The target is a YqcC-like domain-containing protein from Gammaproteobacteria: MTEQIQPLLNALASELKQLELWSAQPPDTQALASRLPFCIDTLRFEQWLQFIFIPKMQLLLDSASPLPSKIALLPMAEQIFNQSDTRFNRLLSIISALDSCLTEAR

The starting design was a 93-residue minibinder: GISQEEFRKRALIIQDVLREEGAGKFVEKIYKETDVDEIFPEDFKKKLFEELEKNGIKLNSEEDKRKILKMAAALIKEQLEFGSSEYLFNKNQ

Predicted starting complex, target first:
């Protein structure tokens, strides 16, 4: 299960770039330090993925640390990314696979 | 999908209601239940949906309501698993 996470993180970053949702400039340090879940007051969801989720997941993988087992990304993504718009099909599929793999990991 | 502004509005309302209730009371069910309808008691659901409607968010179907509940669970899970803060669990901090 953990072996599937690295390819999915790579695919997530690549798809965000393909959709032009990948930011060239990081948010301010204060925005990244938000206390709210998903930094909902300071970041767009794709910014949270790029600057918080992916780096933290990569750090955990690189250090062989336990991965989160209950995170749910898809409910947030489905609100933001129009499921009727086929441009987002691959993005949503990648996020769904991440949710499934992490839920099954311990 | 909804605009980023509408998404943030929904998420902020949901997190405010969760924090007001003290989201810690839902943690055991979050770990035990896979059905979002079983995580949250009916009095909480009623309060949450009423607050959303007061703020102009229309929930026209049971699917819309389930999506809101899934968002609520996702917010709690992020706070539990990603450890960003205890904001949802401690109303007085």

The site on the target combined a largely nonpolar loop (L36, P37, F38, I40), helical surfaces around W48 and M76, and another loop running from P68 to A72. The binder met it mainly with helices 1 and 4. All structures and binding effects described here come from computation, not from experiment. Mutations always refer to the binder.

The first design combined Q15L in helix 1 with F82I in helix 4. Q15 had rested on the target's L36 and I40, while F82 lay against target residues W48, F53, K56, M57, P68 and I71 and made a backbone hydrogen bond to K56. The pair was predicted to strengthen binding, and this became the working design. L15 now touched the target's L36 and P37, and I82 kept only P68 and I71. Leucine may suit that nonpolar loop better than glutamine, though neither mutation was tried alone.

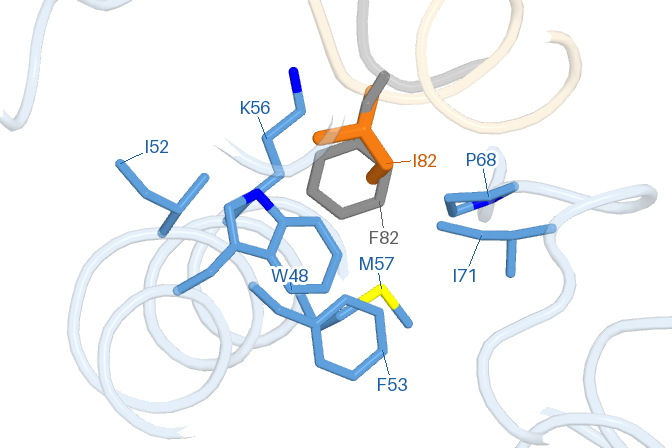
F82I, with the old side chain in gray, the new one in orange, and target residues including W48, F53, P68 and I71 in blue. The close-ups each come from a single predicted structure, whose polar contacts are dashed; the text follows the consensus of the predictions, so the two can differ.

Q79A shortened a helix 4 glutamine that sat against the target's P37 and hydrogen-bonded to the backbone of its R35. Predicted binding stayed about level, and the glutamine was kept. Alanine only grazed P37, but binder E78 gained a hydrogen bond to target W48, which may have offset the lost one.

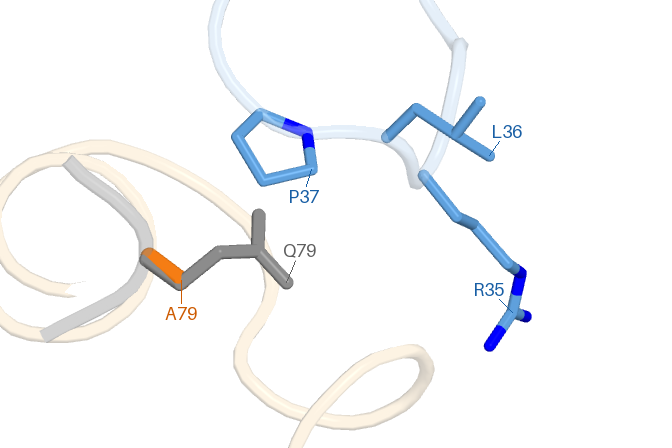
Q79A beside target residues R35, L36 and P37.

At the binder's N-terminus, G1H replaced a glycine that just brushed the target's Q79, I80 and N82. The mutation was computed to be neutral and was not retained. Histidine lay against target I80, F81 and N82, but contacts made by a presumably mobile chain end may be worth little.

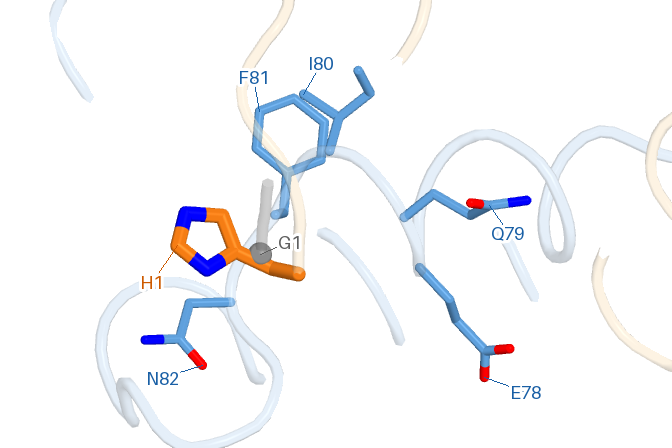
G1H with the target stretch from E78 to N82.

L12F enlarged a helix 1 leucine that made only glancing contact with the target's L36 and I40. There was no clear predicted gain or loss, so the working design stood. The ring reached target L36, I40 and D41, while binder Q4 lost contacts with target E46 and I80, possibly an even trade.

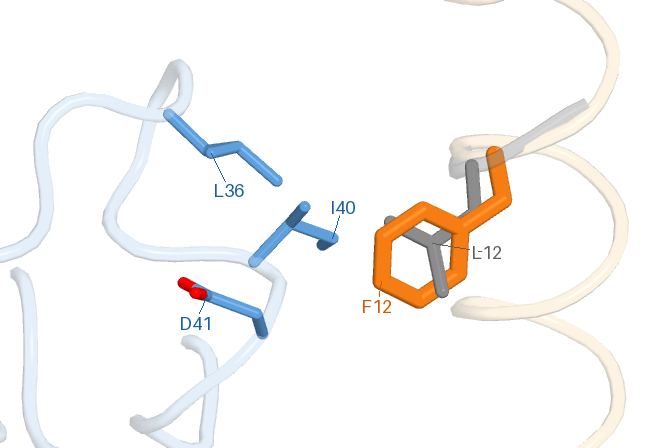
L12F near target residues L36, I40 and D41.

In helix 3, E50S changed a glutamate with no lasting contact with the target. Computed binding was essentially unchanged, and E50 stayed. Serine made no lasting contact either, as expected for a position away from the interface.

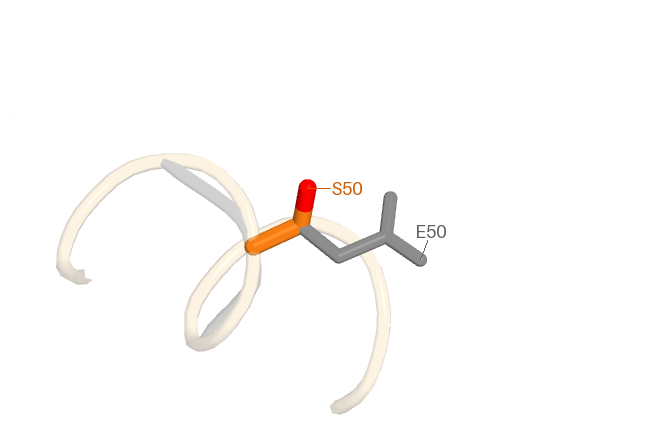
E50S, with no target residue close enough to draw.

The next design carried F7Y and R8K in helix 1 and Y87M in the C-terminal loop. F7 had nestled among the target's I40, M76, Q79 and I80, R8 had hydrogen-bonded to the backbone of target I40, and Y87 had leaned on target L36. The set was computed to be unfavorable and was dropped. Y7 exchanged target Q79 for F45, K8 touched I40 without the hydrogen bond, and M87 scarcely reached the target. Binder Q79 also lost its bond to target R35. The missing bonds, or a hydroxyl in nonpolar surroundings, could be responsible, but the effects cannot be separated.

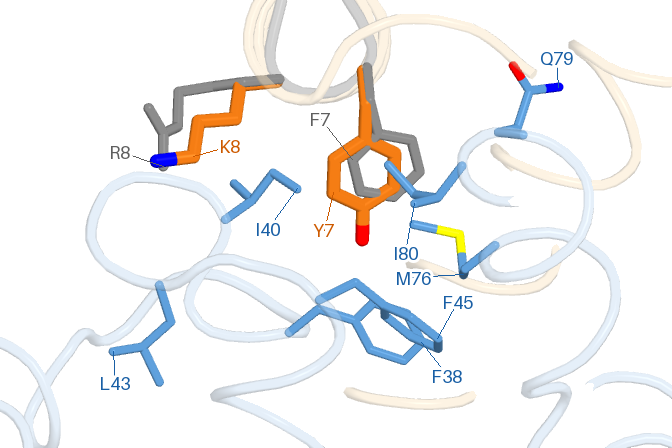
F7Y and R8K among target residues including I40, F45, M76 and I80.

K77L swapped out a helix 4 lysine that lay against the target's K70. The result was a predicted gain, and L77 joined the working design. Leucine contacted both K70 and I71 of the target. The backbones of binder I30 and E33 gained hydrogen bonds to that same lysine, and binder E78 gained one to target W48. Removing a positive charge next to another probably let the target's lysine settle against the binder, while leucine added nonpolar contact.

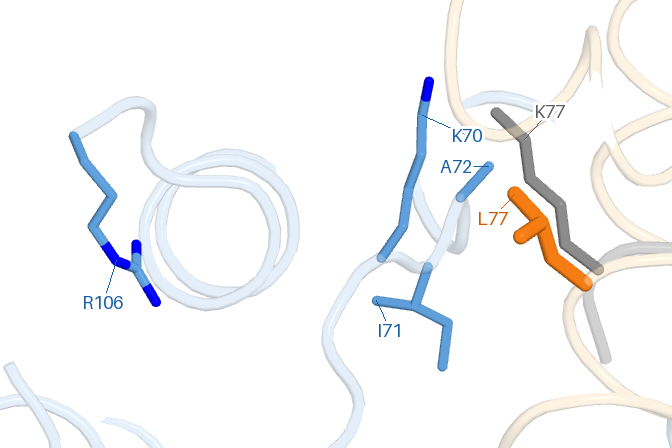
K77L alongside target residues K70, I71, A72 and R106.

I30V trimmed the helix 2 residue whose backbone now bonded to the target's K70. It made little difference to predicted binding and was left out. Valine kept the bond, which makes sense for an interaction that runs through the main chain.

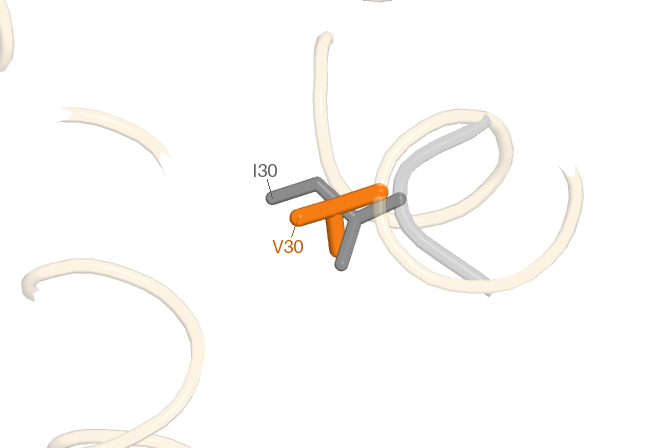
I30V, with no target residue near enough to be shown.

F7L, A11S and L52F came together. In helix 1, F7 had contacted the target's I40, M76, Q79 and I80, and A11 its I40; L52, in helix 3, had no persistent partner on the target. This combination was computed to be favorable, and all three entered the working design. L7 and S11 kept the same partners, and F52 remained off the interface. Nearby, binder Q4 picked up target I80 and a hydrogen bond to the backbone of target F45, and binder R8 settled against target I40. A smaller residue at position 7 may have let helix 1 seat better, but no single mutation can take the credit.

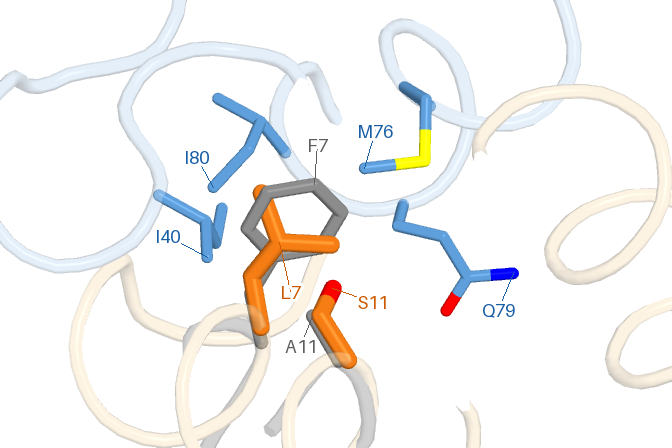
F7L and A11S facing target residues I40, M76, Q79 and I80.

Another design joined L7M with M71I and L77D in helix 4. L7 had touched the target's I40, M76, Q79 and I80, M71 its M76 and Q79, and L77 its K70 and I71. Together they were predicted to weaken binding, and none was kept. M7 lost target I40, and the new isoleucine lost target M76. D77 formed a salt bridge with target K70 but gave up target I71, and the backbone bonds from binder I30 and E33 disappeared. The charge pair apparently could not make up for the packing and hydrogen bonds lost across the design.

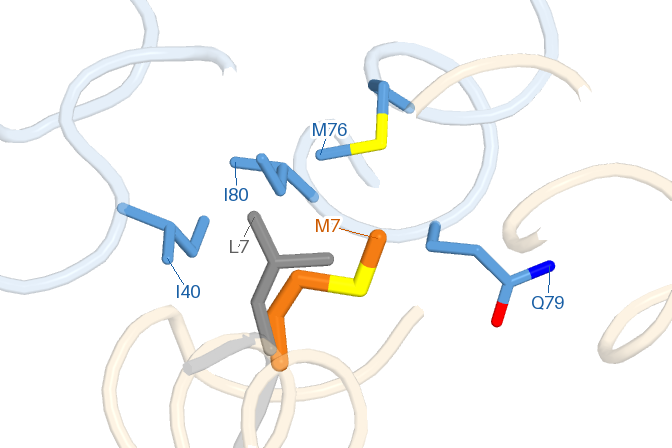
L7M with target residues I40, M76, Q79 and I80.

The binder's own K70, in helix 4, rested on the target's P75. K70Q left predicted binding about where it was and was not adopted. Glutamine touched the same proline, suggesting that this contact does not need a charge.

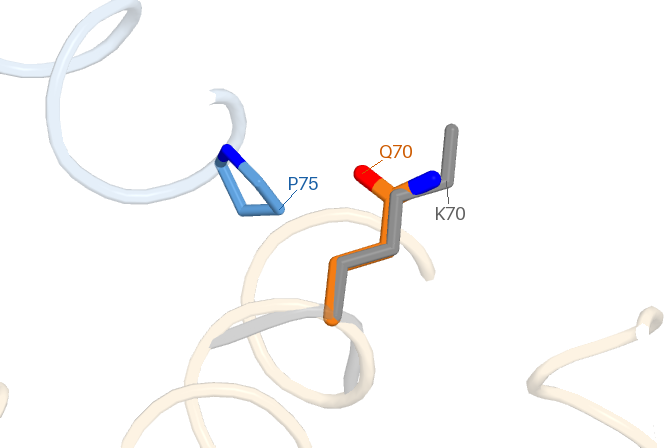
K70Q next to the target's P75.

L75M altered a helix 4 leucine that sat on the target's P37 and F38. The computed effect was negligible, so leucine remained. Methionine held both contacts and reached target M76, while binder A74 lost its contact with that residue. The packing seems to have been redistributed with no net benefit.

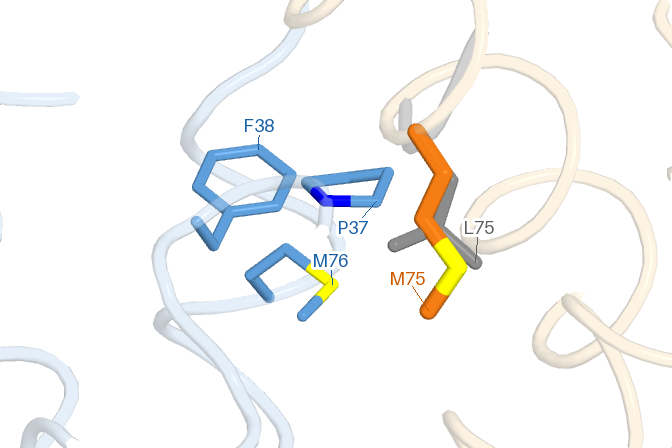
L75M beside target residues P37, F38 and M76.

I2V was paired with L12M. I2, in the N-terminal loop, had lain against the target's Q79 and shared a main-chain hydrogen bond with it, while L12 had skimmed the target's L36 and I40. The design was predicted to bind about as well as the working design, which stayed in place. V2 preserved both interactions. M12 gained a hold on target L36 as binder L15 lost its own, so the two may simply compete for one surface.

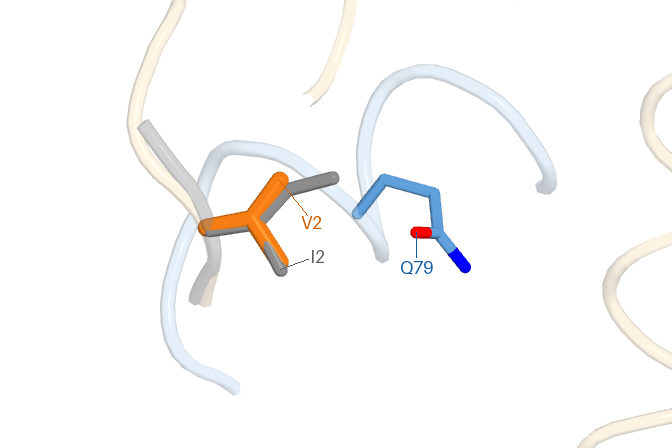
I2V against the target's Q79.

S11D and L88A changed a serine touching the target's I40 and a C-terminal loop leucine that only brushed its P37. A predicted loss followed, and both were discarded. D11 lay against target I40 and M76, and A88 had no stable contact. Placing a carboxylate against nonpolar side chains is a likely cost, since it must shed water without finding an opposite charge, though L88A may have contributed.

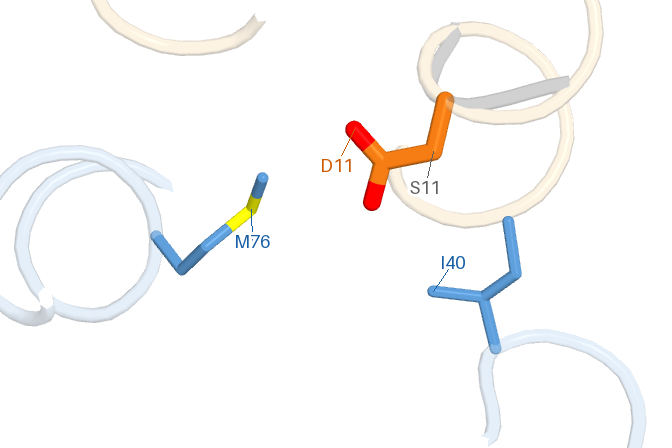
S11D near target residues I40 and M76.

L12F then came up again on the updated working design, where L12 still made light contact with the target's L36 and I40. It was computed to be neutral and was set aside. Phenylalanine once more covered target L36, I40 and D41, while binder L15 lost target L36. As with methionine, extra bulk here seemed to come at a neighbor's expense.

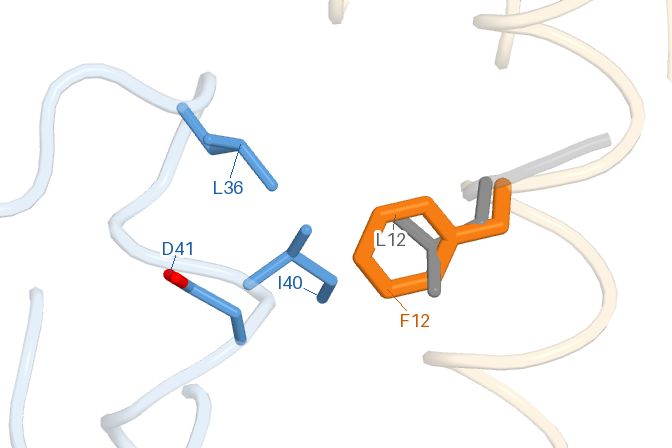
L12F with the target's L36, I40 and D41.

G1S, E33R and E78Y were applied as a group. G1 had been loosely near the target's Q79, I80 and N82, and loop residue E33 had bonded through its backbone to target K70. In helix 4, E78 had fitted against target P37, F38 and W48, hydrogen-bonding to W48 and the F38 backbone. The group was predicted to weaken binding and was rejected. S1 touched target N82, R33 lost the bond to target K70, and Y78 kept the packing and the W48 bond but lost the bond to F38. Tyrosine probably cannot bridge both partners as a carboxylate does, although the change at position 33 could matter too.

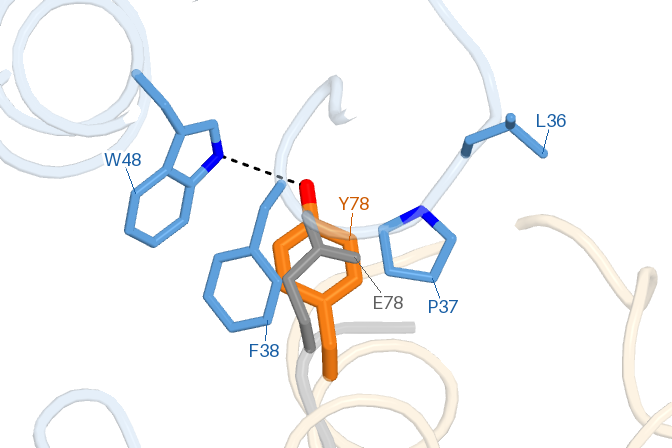
E78Y among target residues L36, P37, F38 and W48.

I2L and K70F revisited the residues touching the target's Q79 and P75, respectively. Predicted binding hardly moved, and neither was carried forward. L2 retained the packing and main-chain bond, and F70 still met only P75, so both positions appear tolerant of different side chains.

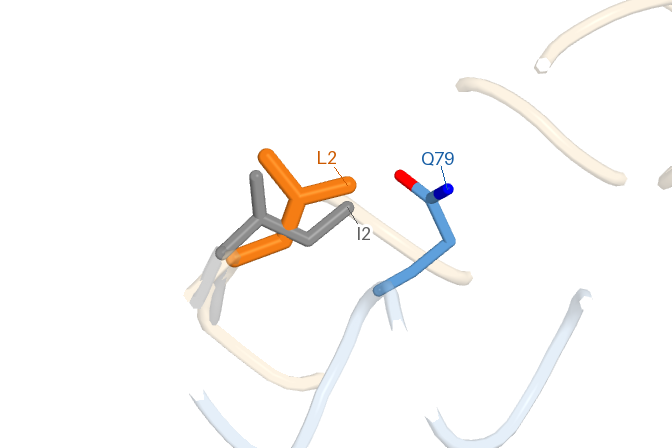
I2L beside the target's Q79.

M71L replaced the helix 4 methionine spanning the target's M76 and Q79. The computed outcome was about even, and methionine was kept. Leucine contacted only M76, and binder A74 lost touch with that residue. The contacts alone do not explain why this cost so little.

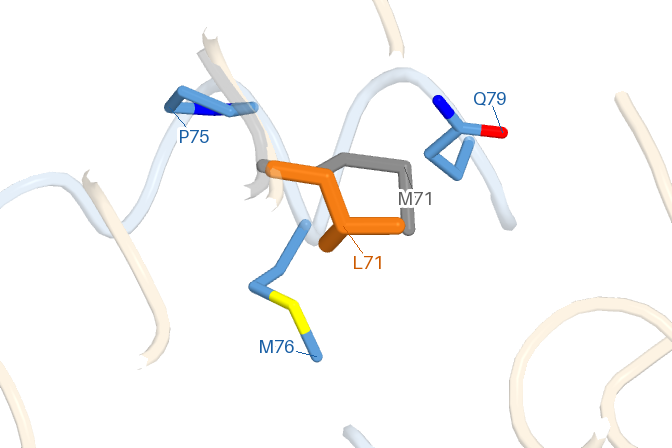
M71L near target residues P75, M76 and Q79.

The best design overall carried F7L, A11S, Q15L, L52F, K77L and F82I. It showed a large predicted gain over the start, and its interface was modelled with confidence.

Its sequence was: GISQEELRKRSLIILDVLREEGAGKFVEKIYKETDVDEIFPEDFKKKLFEEFEKNGIKLNSEEDKRKILKMAAALILEQLEIGSSEYLFNKNQ

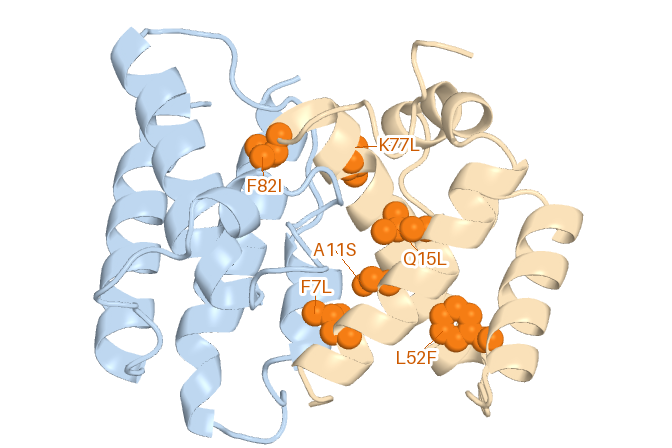
The whole final complex, with the target in pale blue, the binder in pale orange, and side chains that differ from the start as orange spheres.

Against this target, the predictions favor a mostly nonpolar face on helices 1 and 4, secured by a few well-placed hydrogen bonds. On helix 1, that means leucine at 7 against the target's I40, M76 and I80, a small uncharged residue at 11, and leucine at 15 over the target's L36 and P37, with arginine retained at 8. These preferences, like isoleucine at 82 beside the target's W48, F53 and I71, come from combined mutations.

On helix 4, the clearest evidence supports leucine over lysine at 77, next to the target's K70 and I71. Leucine or methionine serves at 71 and 75, and glutamate at 78 appears well suited to bonding with both the target's W48 and its F38 backbone. Extra bulk at binder positions 1, 12 and 70 brought no predicted benefit. The predictions argue against a charge at 77 and, more tentatively, against an acid at 11 or replacements at 8 and 78 that give up hydrogen bonds to the target's backbone.